Binder mutations at the surface of a bacterial lysozyme

The target was a bacterial lysozyme: MTNNLTIDDAGRAFITHEEGEVLHEYKCAAGVDTIGVGHTQGVFDGEVITESQSQAFLSADLSHFEAAVNRMVTVPLNQHQFNALVSFAFNLGEGALQKSSLLKLINANVKDPAELTAHFTMWDNVNGKPNASILARRNREAALFLSN

The starting design was a 93-residue minibinder: MSAEDERRRDELLAELAAAYNSVGLPLTEEELQRYRERGMLSPEAAYRAQFALAEKWDRMKAEGASAEEREEFFARLRRLLDAMERYERFVRQ

Structure prediction before any mutation:
């Protein structure tokens, strides 16, 4: 079975909150011209955009991750579960989701909240070191996944 | 939607289209209809517009555009952003 969901307004709002949104061009830590919600494609020095443009770019940027989650998860997802997994993959890369024990548990139809939360929250590192901010995000993603 | 609301929407859409024209990115009829129905461009159209603006800016820089020409580019871009924000506020009411 293959899911066929797309991120909804609530999912985009969740990801926007987790990632941050900046409506003027800036250079990220890696020196890349960035705008909106982590958007780098087509960004130019001095660029300014609206909230609506930022969200359109986010929707386009998310399409790859939506496709990946729909393909990788072999059990039916509800919208909250989908949103949580897209947020996870957007932050960590689709490869991280693909290799994760989290994905294995989900595809085995494991529903235990404590077990699922533990497997979200093990992904708490930045550059190989635990990061409290990332851990807090993983907990919010787990809570979203488990919500109705 | 009331007749007054439809007239206001059409006025705002006309202003938006003029602002897109001013930056050299005339909206297609399909894009105008999308704005009317959904309040925004599709993600793909938004990407195309951003890339086109980035290309125009890059070309201006490569051709040695004056400070005045650069300021005019961003003034037109600001007018487009303002038109977008006015339409977005109308849609959210």

All structures and binding effects described here were computed, not measured.

Round 1 tested M40H/P43I. The binder's Met40, in a loop, grazed target Ser52, while Pro43, in helix 3, rested on target Ser59 and Ala60. The variant's predicted affinity decreased, so the starting design remained the baseline. The complex could not be modelled reliably, which left the cause open.

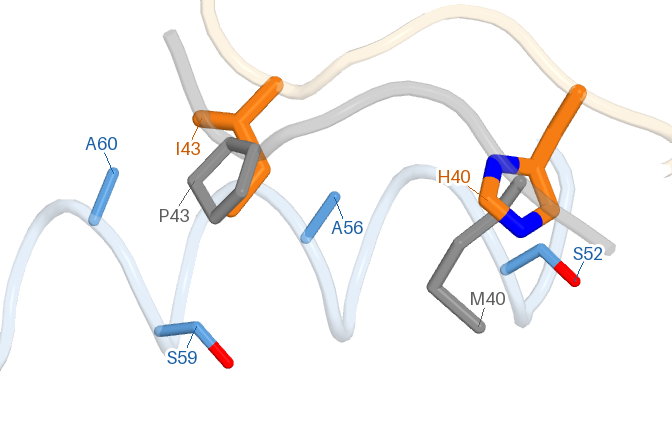
P43I and M40H near target Ser52, Ser59 and Ala60, with old side chains gray, new ones orange and target residues blue. Dashes in these pictures mark polar contacts in a single prediction; a bond that most other predictions lack is treated as absent in the text.

Round 2, P43A/F51H, changed the same proline along with Phe51, which lay in helix 3 against target Gln41 and Gly42. The pair was predicted to leave the binder binding less tightly and was dropped. Again no dependable structure emerged. Both variants so far had removed Pro43, suggesting that its compact ring suited the target helix, though neither tested that alone.

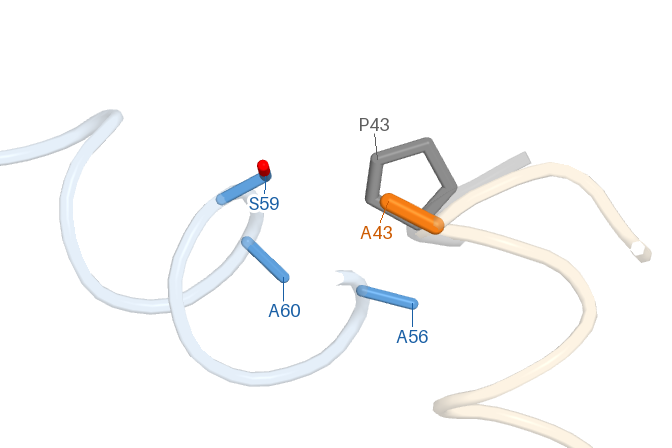
P43A beside target Ala56, Ser59 and Ala60.

Round 3 made the single mutation A54K in helix 3, where alanine touched target Phe44. It brought a large gain in predicted affinity and became the baseline. Lys54 kept the Phe44 contact and also reached target Gly42 and Val43. No salt bridge appeared, so the benefit probably came from lysine's long hydrocarbon stem covering more of this loop.

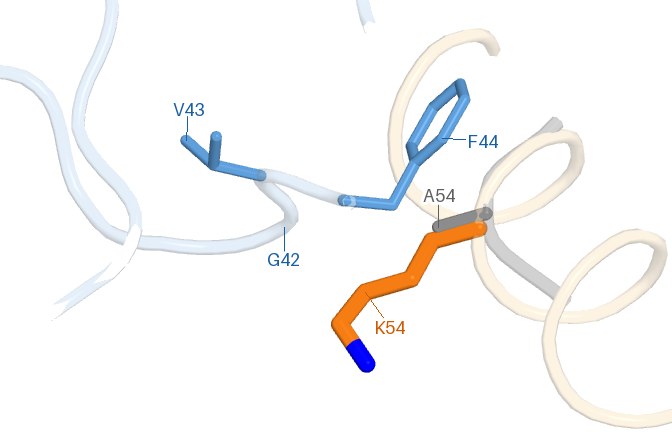
A54K beside target Gly42, Val43 and Phe44.

Round 4 tried Y47A/Q50S, both in helix 3. Tyr47 contacted target His39 and Ala60 and hydrogen-bonded to Asp61. Gln50 hydrogen-bonded to target His39 and Glu47 and lay against Gly42 and Phe57. Carrying these mutations, the binder was severely impaired in modelled binding, and the baseline stood. No trustworthy pose was available, but the short replacements probably could not reach the same partners.

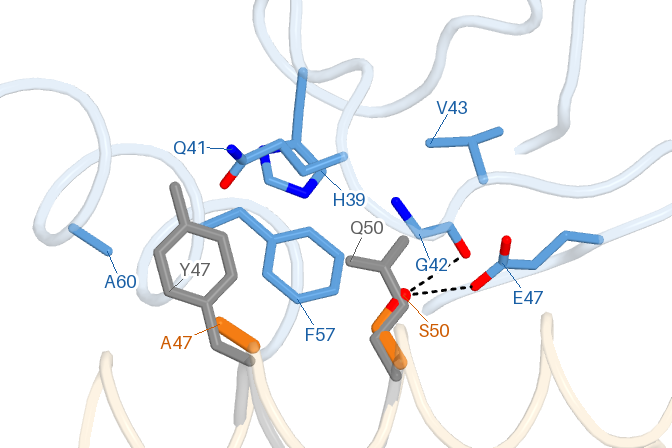
Q50S and Y47A among target His39, Glu47, Phe57 and Ala60.

Round 5, P43Q/Q50H, replaced the proline next to target Ser59 and Ala60 and the glutamine linking target His39 and Glu47. Predicted affinity fell sharply, and neither mutation was kept. Gln43 only skimmed the target helix. His50 hydrogen-bonded to target Glu47 and the backbone of Gln41 and Gly42, but not to His39, and binder Ala46 lost touch with target Phe57. The new bonds apparently could not offset a poorer overall fit.

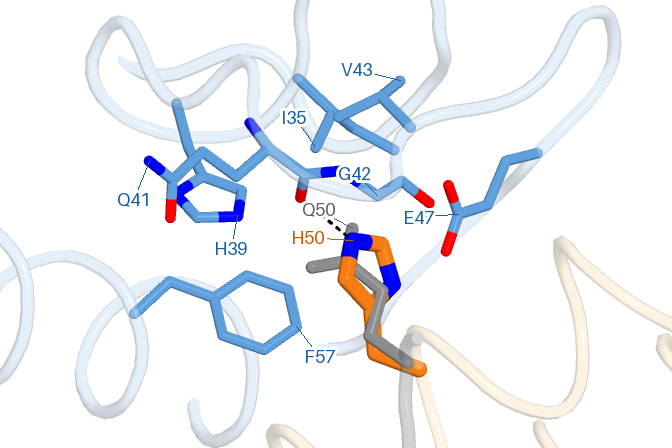
Q50H among target His39, Gln41, Gly42, Glu47 and Phe57.

Round 6 tested L53M/L81Y. Leu53, in helix 3, touched target Phe44, and Leu81, in helix 4, lay along target Val48, Ile49 and Thr50. The binder was expected to bind about as tightly as before, and the baseline was retained. Both new side chains kept their predecessors' partners, suggesting that these sites tolerated other sizeable residues.

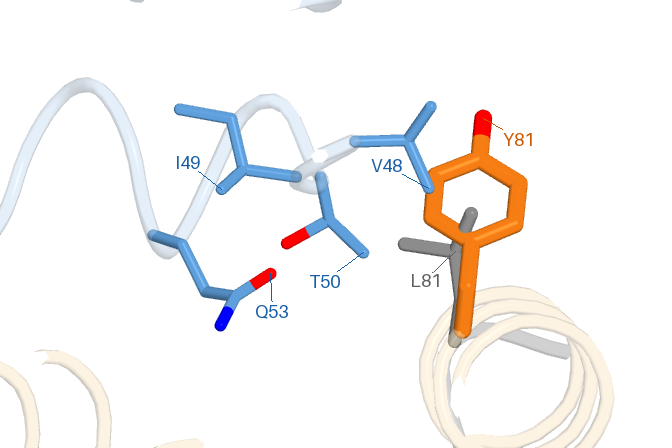
L81Y beside target Val48, Ile49 and Thr50.

Round 7, M40D/L81R, altered the same leucine together with Met40, which had no stable target contact in the baseline. The result was a predicted affinity gain, and both mutations joined A54K in the baseline. Asp40 made no lasting contact either, and Arg81 lay against target Val48 and Ile49 without Thr50. Elsewhere, binder Tyr47 gained contact with target Phe57, and binder Leu77 with target Val48. Better seating or altered charge may have helped, but neither mutation could be credited alone.

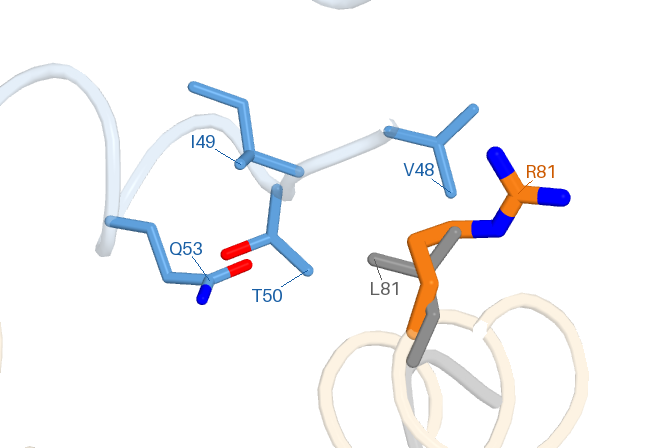
L81R beside target Val48, Ile49 and Thr50.

Round 8 introduced L77R in helix 4, where leucine nestled against target Phe44 and Val48. Relative to the baseline, modelled binding was greatly impaired, and leucine stayed. Arg77 touched Phe44 but not Val48, and binder Phe74 lost its own contact with Phe44. A charged group probably disrupted this hydrophobic cluster.

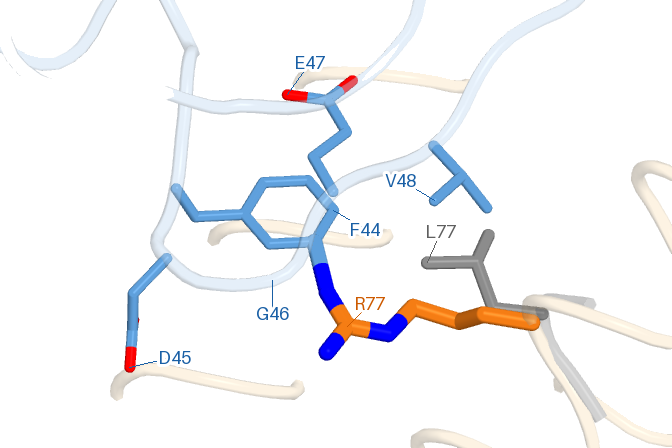
L77R near target Phe44, Glu47 and Val48.

Round 9, L77F/Q93R, changed that leucine and the binder's terminal Gln93, which had no steady partner. Computed affinity decreased, so the baseline held. Phe77 kept target Phe44 and Val48 and added Glu47, while Arg93 remained unengaged. These contacts did not explain the loss, although the ring may have fitted less comfortably than leucine.

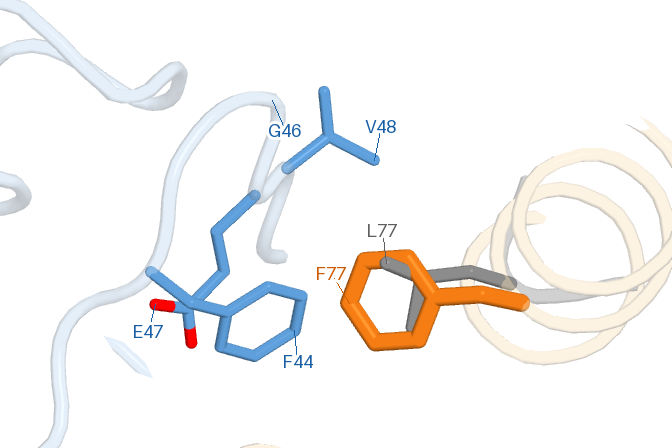
L77F near target Phe44, Glu47 and Val48.

Round 10 tried F51H/K54R. Phe51 rested on target Gln41 and Gly42, and Lys54 now touched target Gly42 and Phe44. The variant was predicted to bind less tightly and was set aside. Both replacements preserved those contacts, and Arg54 added a hydrogen bond to the backbone of target Val43. However, binder Tyr47 traded target Phe57, Ala60 and Asp61 for Gln41, possibly a sign of a less favorable fit nearby.

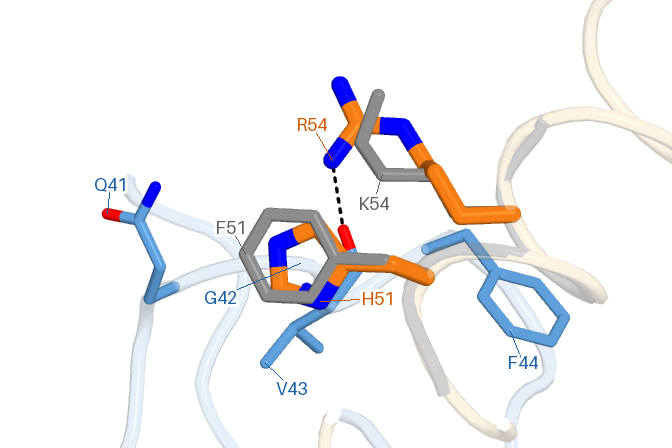
K54R and F51H along target Gln41, Gly42, Val43 and Phe44.

Round 11, K54G, removed the side chain lying over target Gly42 and Phe44. A large loss of predicted affinity followed, and lysine was kept. Gly54 hardly reached Phe44. Together with round 3, this suggested that the site rewarded a long side chain, and glycine may also have loosened the binder's helix.

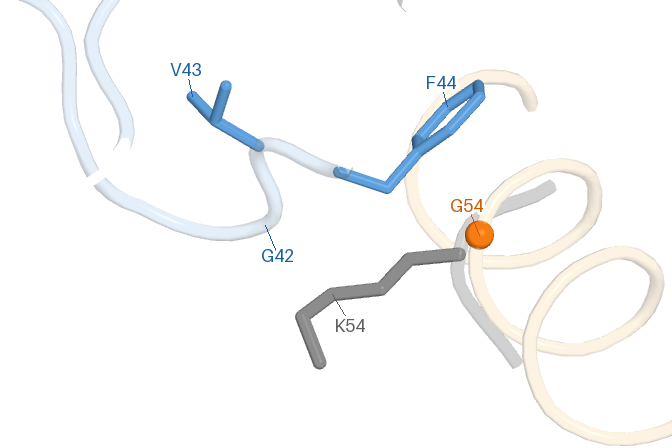
K54G beside target Gly42, Val43 and Phe44.

Round 12 tested F51M/R81P, replacing the ring on target Gln41 and Gly42 and the arginine on target Val48 and Ile49. With this pair, the binder was strongly impaired in predicted binding, and the baseline was unchanged. Met51 made only glancing contact, Pro81 retained arginine's partners, and binder Tyr47 shifted as in round 10. Proline lacks the backbone hydrogen-bond donor that a helix uses, so distortion of helix 4 was a plausible contributor.

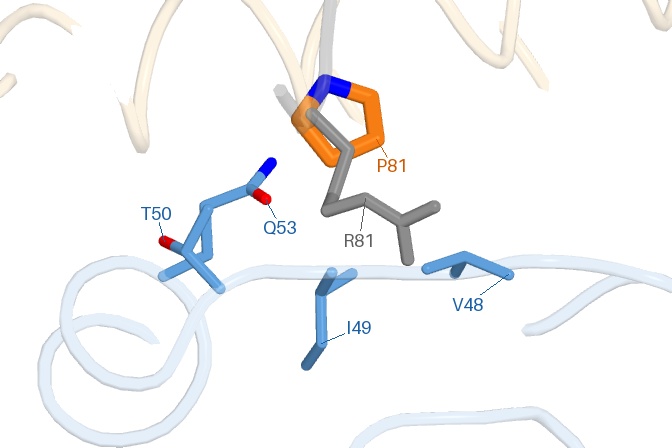
R81P beside target Val48, Ile49 and Thr50.

Round 13 made Y47F/E85D. Tyr47 touched target His39, Phe57 and Ala60 and hydrogen-bonded to Asp61, while Glu85, in helix 4, touched target Thr50. The variant's predicted affinity decreased, and it was not carried forward. Phe47 kept the ring contacts without the hydrogen bond, and the shorter Asp85 scarcely reached Thr50. Binder Phe74 and Leu77 also lost target Phe44 and Val48, respectively, so the cost may have lain along helix 4 rather than in the missing hydroxyl.

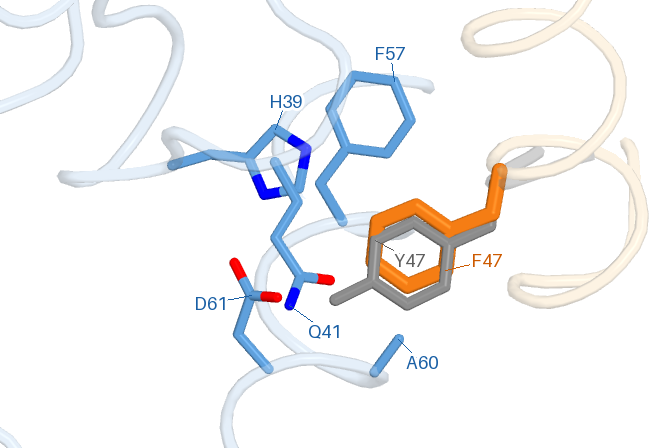
Y47F among target His39, Phe57, Ala60 and Asp61.

Round 14 tried R81K/E88R in helix 4. Arg81 lay on target Val48 and Ile49, and Glu88 hydrogen-bonded to target Thr50 and Ser52. The binder was expected to bind far less tightly, so both mutations were discarded. No reliable complex was obtained. Arginine cannot accept hydrogen bonds from hydroxyl groups as glutamate does, which offered one explanation, though R81K could also have contributed.

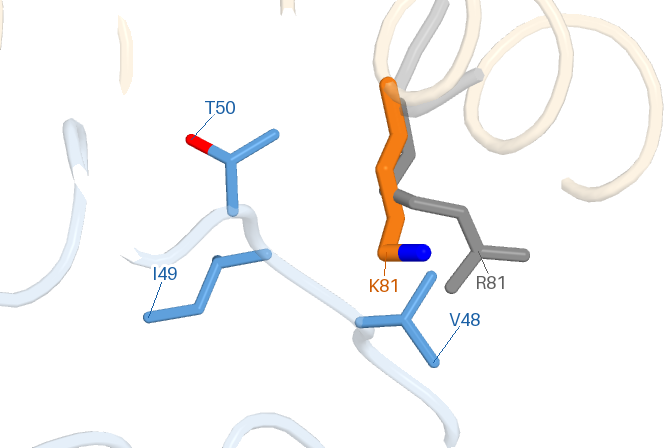
R81K beside target Val48, Ile49 and Thr50.

Round 15, Y47V/F51L, replaced the tyrosine contacting target His39, Phe57, Ala60 and Asp61 and the phenylalanine on target Gln41 and Gly42. It gave a predicted affinity gain and became the baseline. Val47 only brushed Phe57 and Ala60, and Leu51 only brushed Gly42, so the contacts did not account for the gain. Smaller side chains may have let the remaining interface settle, and the bond to Asp61 was evidently dispensable here.

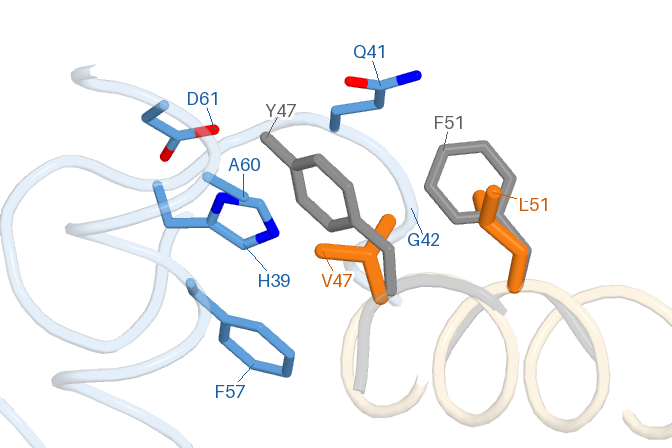
Y47V and F51L near target Gln41, Gly42, Phe57, Ala60 and Asp61.

The best design overall carried M40D/Y47V/F51L/A54K/L81R and ranked far above the start in predicted binding: MSAEDERRRDELLAELAAAYNSVGLPLTEEELQRYRERGDLSPEAAVRAQLALKEKWDRMKAEGASAEEREEFFARLRRLRDAMERYERFVRQ

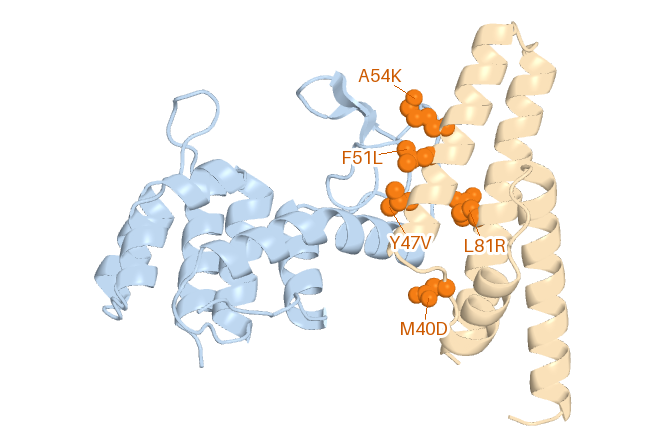
The final complex, with the target pale blue, the binder pale orange and side chains that differ from the start shown as orange spheres.

Taken together, the predictions favored a binder that surrounded target Phe44 with hydrocarbon surface from Leu53, Lys54, Trp57, Phe74 and Leu77. Single mutations gave the firmest evidence: lysine far outperformed alanine or glycine at position 54, and leucine far outperformed arginine at 77. Beside this cluster, target Asp45 took a hydrogen bond from binder Trp57 and formed a salt bridge with binder Lys61, though neither was varied.

Paired mutations gave more tentative guidance. They favored proline at binder position 43, glutamine at 50 to bond with target His39 and Glu47, arginine at 81 along target Val48 and Ile49, and glutamates at 85 and 88 facing target Thr50 and, for Glu88, Ser52. Positions 47 and 51 did best together as modest aliphatic residues. The predictions argued against shortening position 54 or putting a positive charge at 77 and, less directly, against histidine at 51, phenylalanine at 77, proline at 81 and charge reversal at 88.